Q: What is this target, and where does the nanobody sit on it?

Target: MRAARTRAYRRGVFAERLAAALFRLKGYAIVARRYKTPVGEIDLVALRNRSLAFVEVKRRKSQDDAAWTLPTRQRRRIVRAAQYWLASHPEFAGYDMRFDVVLTAPWTWPRHLENAFPV

Starting nanobody: QVQLQESGGGLVQPGGSLRLSCAASGGTFGDGTMSWVRQAPGEGREWVSSIILSSDKPFYADSVKGRFTIARDNVKNTLYLLMDSLKSDDTAVYYCAKFEFIRGKYEPSHWGQGTQVTVSS

A: It is the UPF0102 protein AUC69_00115 from Alphaproteobacteria. The site runs from a helix bearing Val79, Gln83, Tyr84, Leu86, Ala87 and Ser88, through a loop with Pro90, Gly94 and Tyr95, into a strand with Asp96 and Met97. All structures and binding effects here are computed, not measured.

Q: What does the binder put there?

A: Its CDR2 loop lies against the helix, framework Trp47 rests on the target's Pro90, and CDR3 covers a hydrophobic patch while hydrogen bonding to the target's backbone. Numbering is sequential along each chain, with no antibody scheme.

Q: How does changing the binder's Thr33 to Tyr and Phe59 to Tyr compare with the starting design?

A: It probably underperforms. Thr33 in CDR1 only grazes the target's Ala87, while Phe59 in CDR2 lies against Ala87 and Ser88. The variant has no reliable pose. Added bulk may crowd the helix, but neither mutation can be blamed separately, and both are dropped.

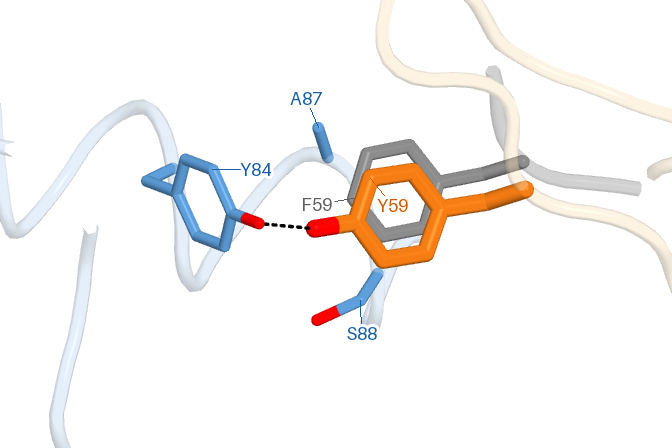
Phe59 to Tyr near the target's Tyr84, Ala87 and Ser88, with the old side chain gray, the new one orange and target residues blue. These views use one predicted model apiece and draw its polar contacts as dashes; the description keeps to bonds found in a majority of the models.

Q: I'm worried that Ile52 to Val might wreck binding. Should I be?

A: No, it is predicted to leave binding about the same. Ile52 in CDR2 touches the target's Tyr84 and Ala87. Valine, a carbon shorter, keeps only Tyr84, so reaching Ala87 seems dispensable. The starting design remains the running best.

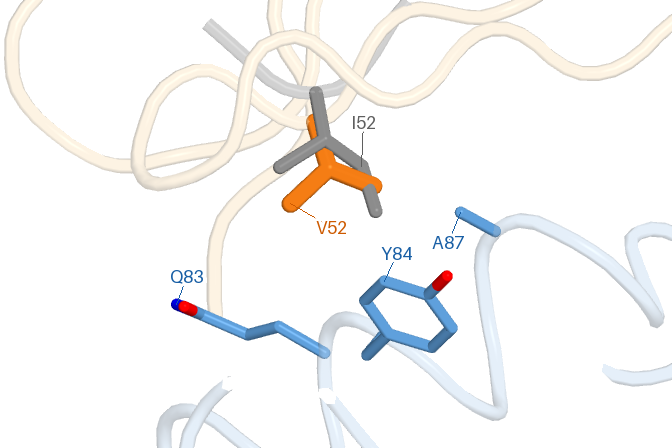
Ile52 to Val beside the target's Gln83, Tyr84 and Ala87.

Q: I only have budget for improvements. Does Ile52 to Val with Leu53 to Val qualify?

A: It doesn't; predicted binding is flat. Val52 again keeps the target's Tyr84, and neighboring position 53 makes no lasting contact with either side chain, which may explain its indifference. Neither mutation is kept.

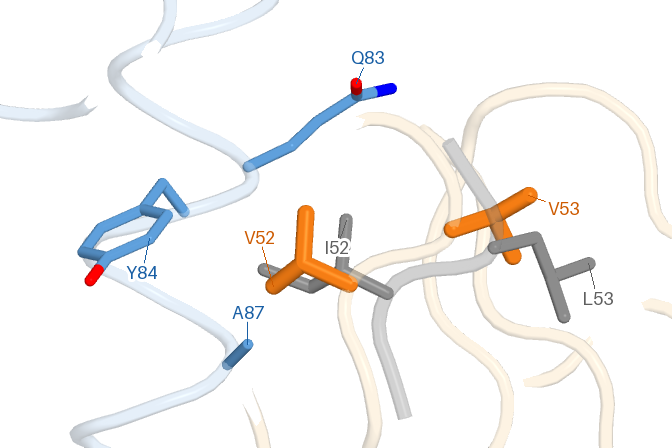
Ile52 to Val and Leu53 to Val, with the target's Gln83, Tyr84 and Ala87.

Q: Is the effect of Phe101 to Leu on affinity positive, negative or null?

A: Roughly null, as modelled. Phe101 in CDR3 spans the target's Val79, Gln83, Leu86, Met97, Phe99 and Val119. Leucine retains Met97, Phe99 and Val119, and the binder's Lys105 loses its packing against Asp96. A smaller hydrophobic group apparently suffices, but without a gain, Phe101 stays.

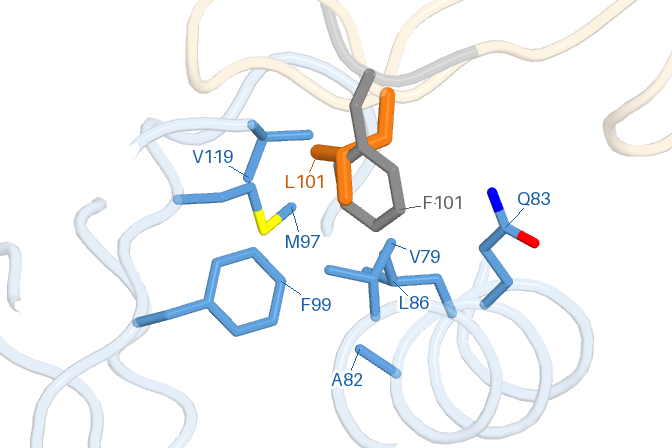
Phe101 to Leu among the target's Val79, Gln83, Leu86, Met97, Phe99 and Val119.

Q: True or false: Lys105 to Met makes a weaker binder.

A: True, it is predicted to be weaker. Lys105 in CDR3 lies along the target's Tyr95 and Asp96, whereas the methionine variant cannot be placed confidently. Methionine is similarly long but neutral, so positive charge near the acidic Asp96 may matter. Lysine stays.

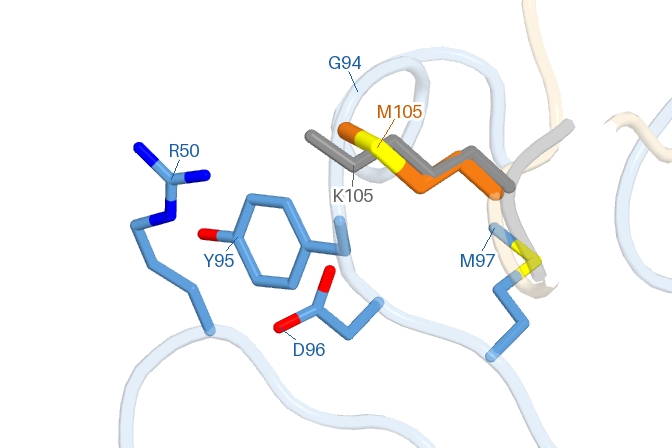
Lys105 to Met near the target's Tyr95 and Asp96.

Q: Tag Tyr106 to Ala as better, worse or a tie.

A: Worse, by prediction. Tyr106 in CDR3 nestles against the target's Leu86 and Met97, and its backbone hydrogen bonds to that of Gly94. Alanine yields no dependable pose, plausibly because a methyl group cannot replace the ring's packing. It is discarded.

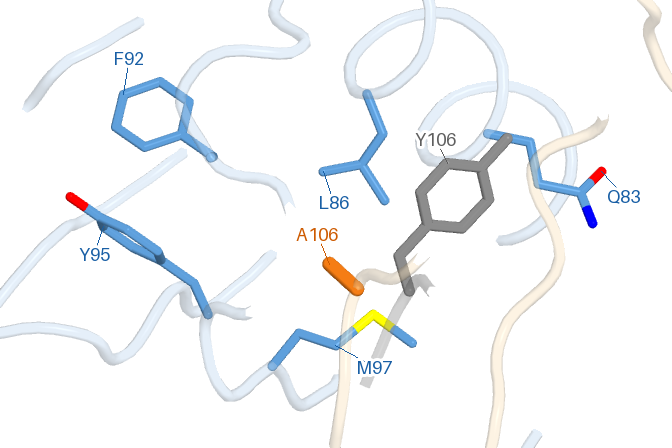
Tyr106 to Ala near the target's Leu86, Tyr95 and Met97.

Q: Evaluate Tyr106 to Lys against the running best.

A: It probably falls short. No trustworthy pose shows what becomes of the contacts with the target's Leu86 and Met97, but a flexible, charged side chain seems a poor substitute for a ring on that nonpolar surface. Tyr106 remains.

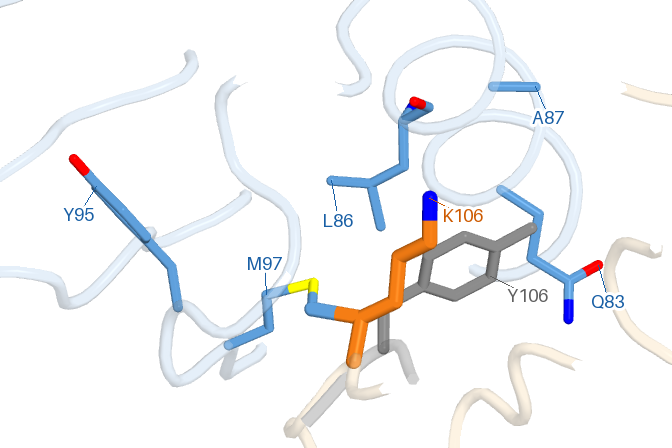
Tyr106 to Lys near the target's Leu86, Ala87 and Met97.

Q: Should I worry that Glu107 to His might spoil binding?

A: Yes, binding is predicted to worsen. Glu107 in CDR3 merely brushes the target's Gly94, and the histidine variant's placement is uncertain. Losing the negative charge might matter, but so faint a contact doesn't explain the result. Glutamate stays.

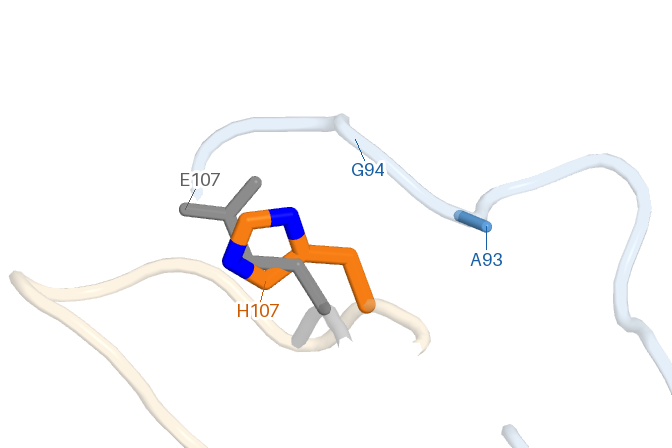
Glu107 to His beside the target's Ala93 and Gly94.

Q: If I can only fund gains in binding, does Lys57 to Tyr qualify?

A: It qualifies; predicted binding goes up. Lys57 in CDR2 touches the target's Tyr84. Tyrosine keeps that contact and reaches Pro38 in a neighboring loop, while the binder's Ile52 picks up Gln83. Aromatic rings pack well against proline and tyrosine, which may account for the gain. This becomes the running best.

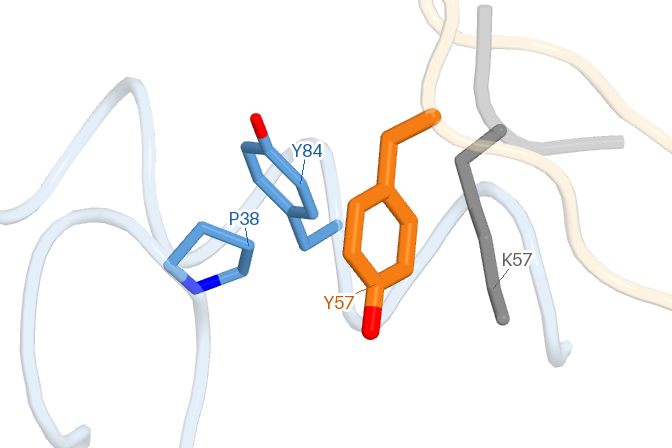
Lys57 to Tyr with the target's Pro38 and Tyr84.

Q: Does Ile52 to Tyr have a positive, negative or null effect?

A: Null, in the prediction. Tyrosine keeps isoleucine's contacts with the target's Gln83 and Tyr84 and hydrogen bonds to the backbone of Arg80. Elsewhere in the binder, Ser55 takes over the target's Pro38 from Tyr57 but loses its hydrogen bond to Tyr84. Tyr106 gains the target's Gln83, and Phe101 loses Leu86. These trades seem to cancel, and Ile52 stays.

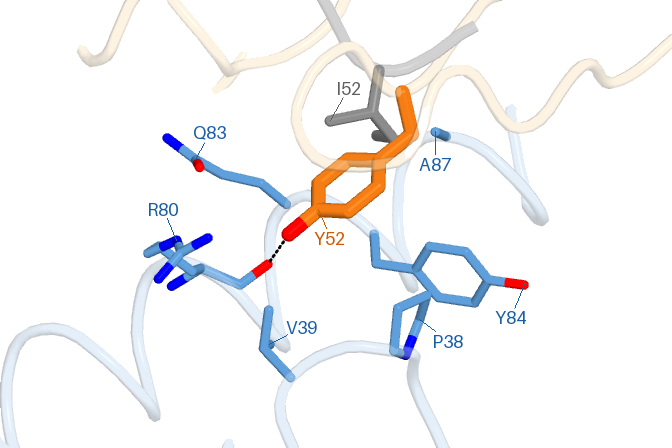
Ile52 to Tyr among the target's Pro38, Arg80, Gln83 and Tyr84.

Q: True or false: Tyr106 to Pro weakens binding.

A: True, and the predicted loss is large. Proline removes the aromatic ring that meets the target's Leu86 and Met97. It also constrains the backbone and lacks an amide hydrogen, which could disrupt the pairing with Gly94. No credible pose emerges to confirm this, and the mutation is dropped.

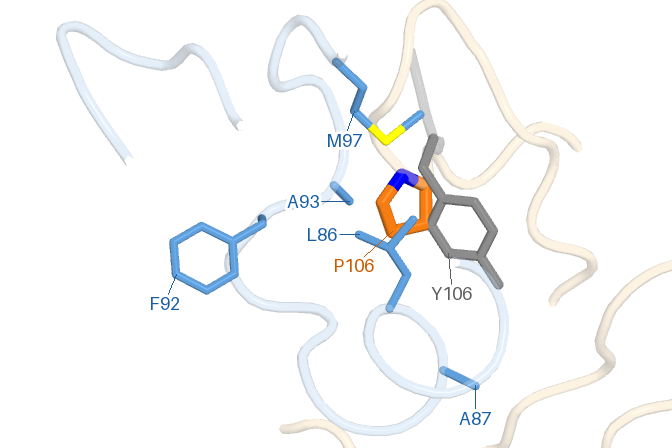
Tyr106 to Pro, laid onto the earlier design's pose, near the target's Leu86, Ala93 and Met97.

Q: Better, worse or tie for Ile52 to Leu?

A: Far worse, as computed. Isoleucine sits against the target's Gln83 and Tyr84, while the leucine variant finds no convincing position. Leucine branches differently, but since both smaller valine and larger tyrosine are tolerated, the contacts offer no clear explanation. The running best is unchanged.

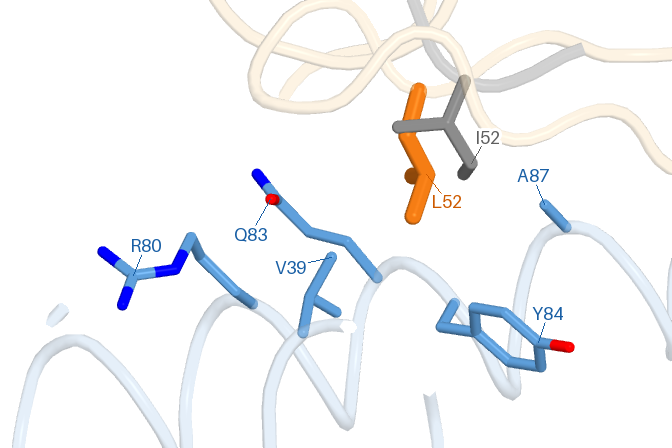
Ile52 to Leu near the target's Arg80, Gln83 and Tyr84.

Q: How does Ser55 to Thr measure up to the running best?

A: It probably outperforms it. Both side chains at this CDR2 position hydrogen bond to the target's Tyr84, so the contacts don't explain the gain. Threonine's extra methyl might help hold the hydroxyl in place. Thr55 is carried forward with Tyr57.

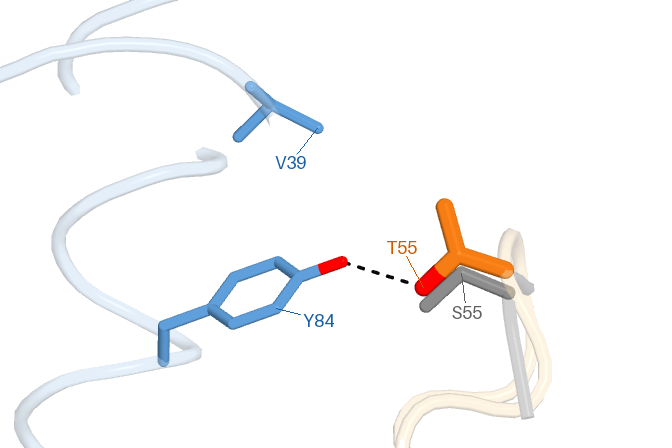
Ser55 to Thr beside the target's Val39 and Tyr84.

Q: Is there reason to fear Ser50 to Asn?

A: No, it seems to leave predicted binding alone. Ser50 in CDR2 hardly reaches the target's Ala87, whereas asparagine presses against it and hydrogen bonds to its backbone. The cost of taking an amide out of water may offset that bond. Serine is retained.

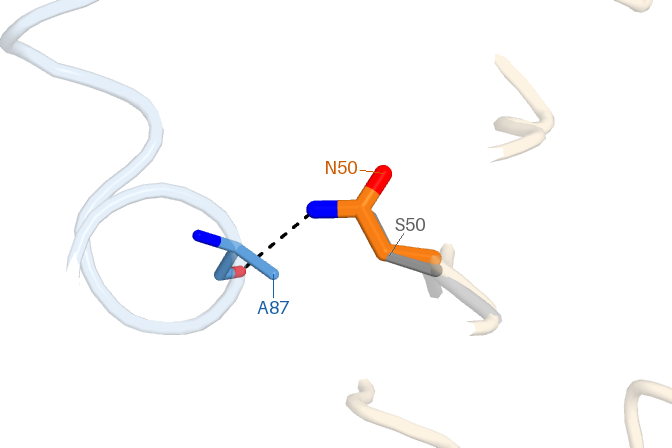
Ser50 to Asn beside the target's Ala87.

Q: Does Lys105 to Arg earn a place in my improvements-only budget?

A: It doesn't; computed binding is level. Lysine here touches the target's Asp96. Arginine spreads across Gly94, Tyr95 and Asp96 and forms a salt bridge with the aspartate. Either positive side chain apparently serves, so Lys105 stays.

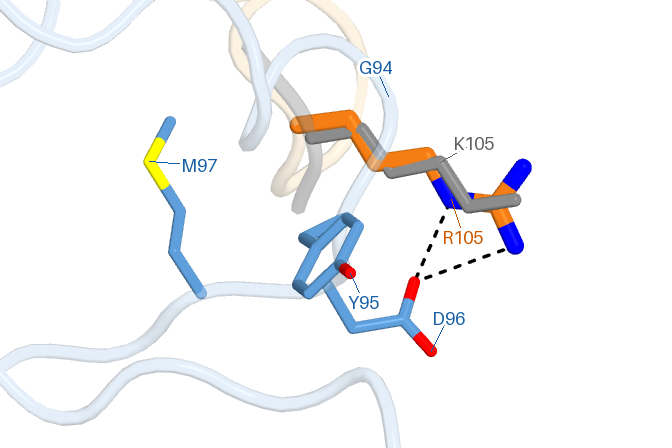
Lys105 to Arg along the target's Gly94, Tyr95 and Asp96.

Q: This round pairs Ile52 to Val with Gly104 to Gln. Positive, negative or null?

A: Positive, by prediction. Val52 keeps the target's Tyr84 but gives up Gln83, and Gln104 in CDR3 preserves glycine's backbone hydrogen bond with Met97. Glutamine might stiffen the loop, and valine alone is neutral in the starting design, but nothing separates their effects in this background. Both join the running best.

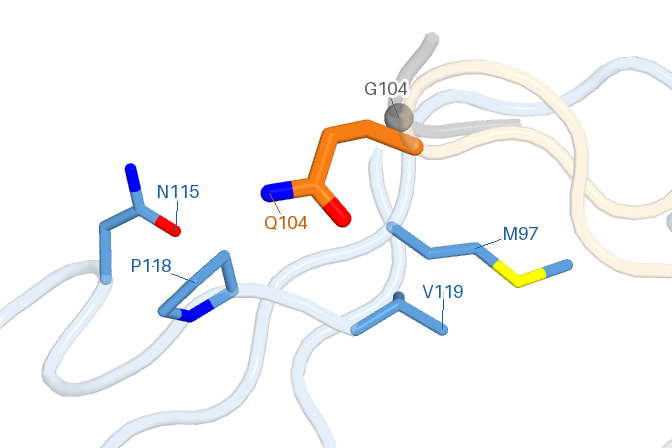
Gly104 to Gln near the target's Met97, Asn115, Pro118 and Val119.

Q: True or false: Glu107 to Asp makes binding weaker.

A: False; modelled binding barely shifts. Where glutamate only skims the target's Gly94, aspartate hydrogen bonds to its backbone, but the binder's Tyr106 loses its own bond there. With the charge preserved, this looks like an even exchange. Glu107 remains.

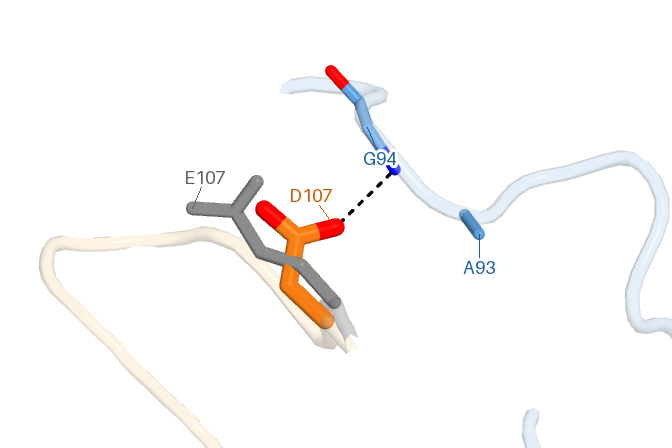
Glu107 to Asp beside the target's Ala93 and Gly94.

Q: Which tag fits Gly32 to Ala: better, worse or tie?

A: Better, as predicted. This CDR1 position has only marginal contact with the target's Gln83 before and after. However, the binder's Asp31 backbone and Thr33 now hydrogen bond to Gln83, and Val52 settles against it. Alanine may restrict the loop to a shape that presents those polar groups. Ala32 is kept.

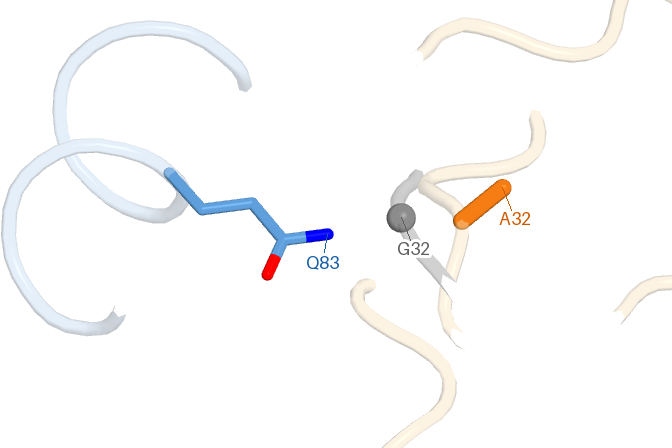
Gly32 to Ala near the target's Gln83.

Q: Evaluate Gln104 to Tyr with Lys105 to Phe against the running best.

A: It probably underperforms by a wide margin. Tyr104 retains the backbone bond with the target's Met97. Phe105 still touches Asp96 but cannot form the salt bridge that lysine makes in the running best, and the binder's Ser50 loses a hydrogen bond it now has with Ala87's backbone. Lost charge is a plausible cause, though either ring could contribute. Both are rejected.

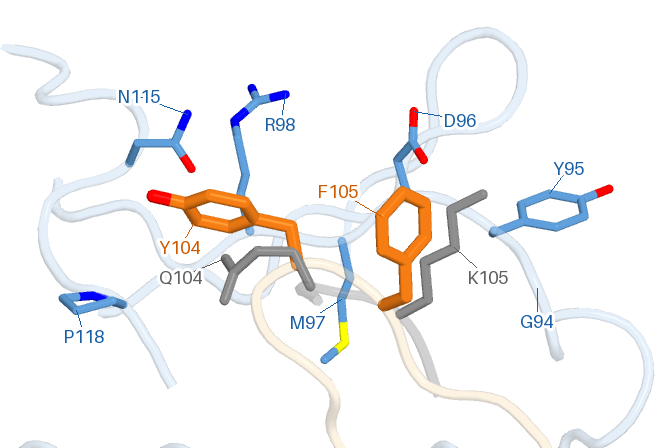
Gln104 to Tyr and Lys105 to Phe near the target's Asp96, Met97 and Arg98.

Q: Which design is best overall?

A: The one carrying Gly32 to Ala, Ile52 to Val, Ser55 to Thr, Lys57 to Tyr and Gly104 to Gln. It is predicted to bind far better than the start, with moderate confidence in the modelled interface.

Final nanobody: QVQLQESGGGLVQPGGSLRLSCAASGGTFGDATMSWVRQAPGEGREWVSSIVLSTDYPFYADSVKGRFTIARDNVKNTLYLLMDSLKSDDTAVYYCAKFEFIRQKYEPSHWGQGTQVTVSS

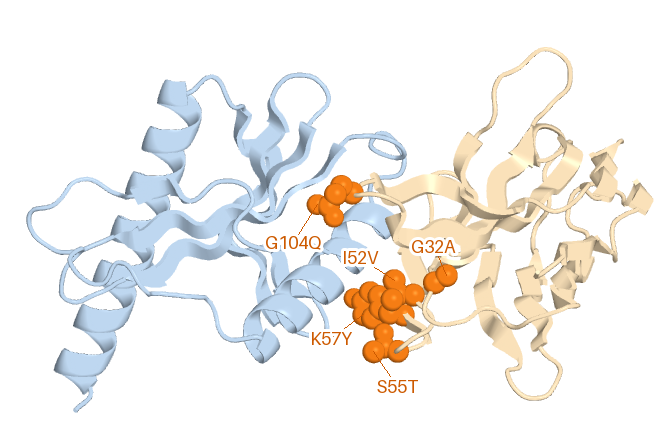
The whole final complex, with the target pale blue, the binder pale orange and side chains that differ from the start as orange spheres.

Q: So what does this target want from a binder?

A: Around the target's Tyr84, the predictions favor tyrosine at binder position 57 to reach Pro38, threonine at 55 for a hydrogen bond, and valine or isoleucine at 52, where tyrosine is also tolerated. Alanine at 32 appears to help CDR1 engage the target's Gln83. The binder's Phe59 and Trp47 cover the helix and Pro90, though neither is varied alone.

In CDR3, they favor a hydrophobic residue at 101 and tyrosine at 106 against the patch around the target's Met97, a positive charge at 105 facing Asp96, and an acidic residue at 107. Glutamine at 104, favored alongside Val52, maintains the backbone pairing.

They argue against leucine at 52, methionine at 105, histidine at 107, and alanine, lysine or especially proline at 106, as well as the pairs Tyr33 with Tyr59 and Tyr104 with Phe105. Extra contacts alone don't guarantee better predicted binding, particularly when they displace existing ones.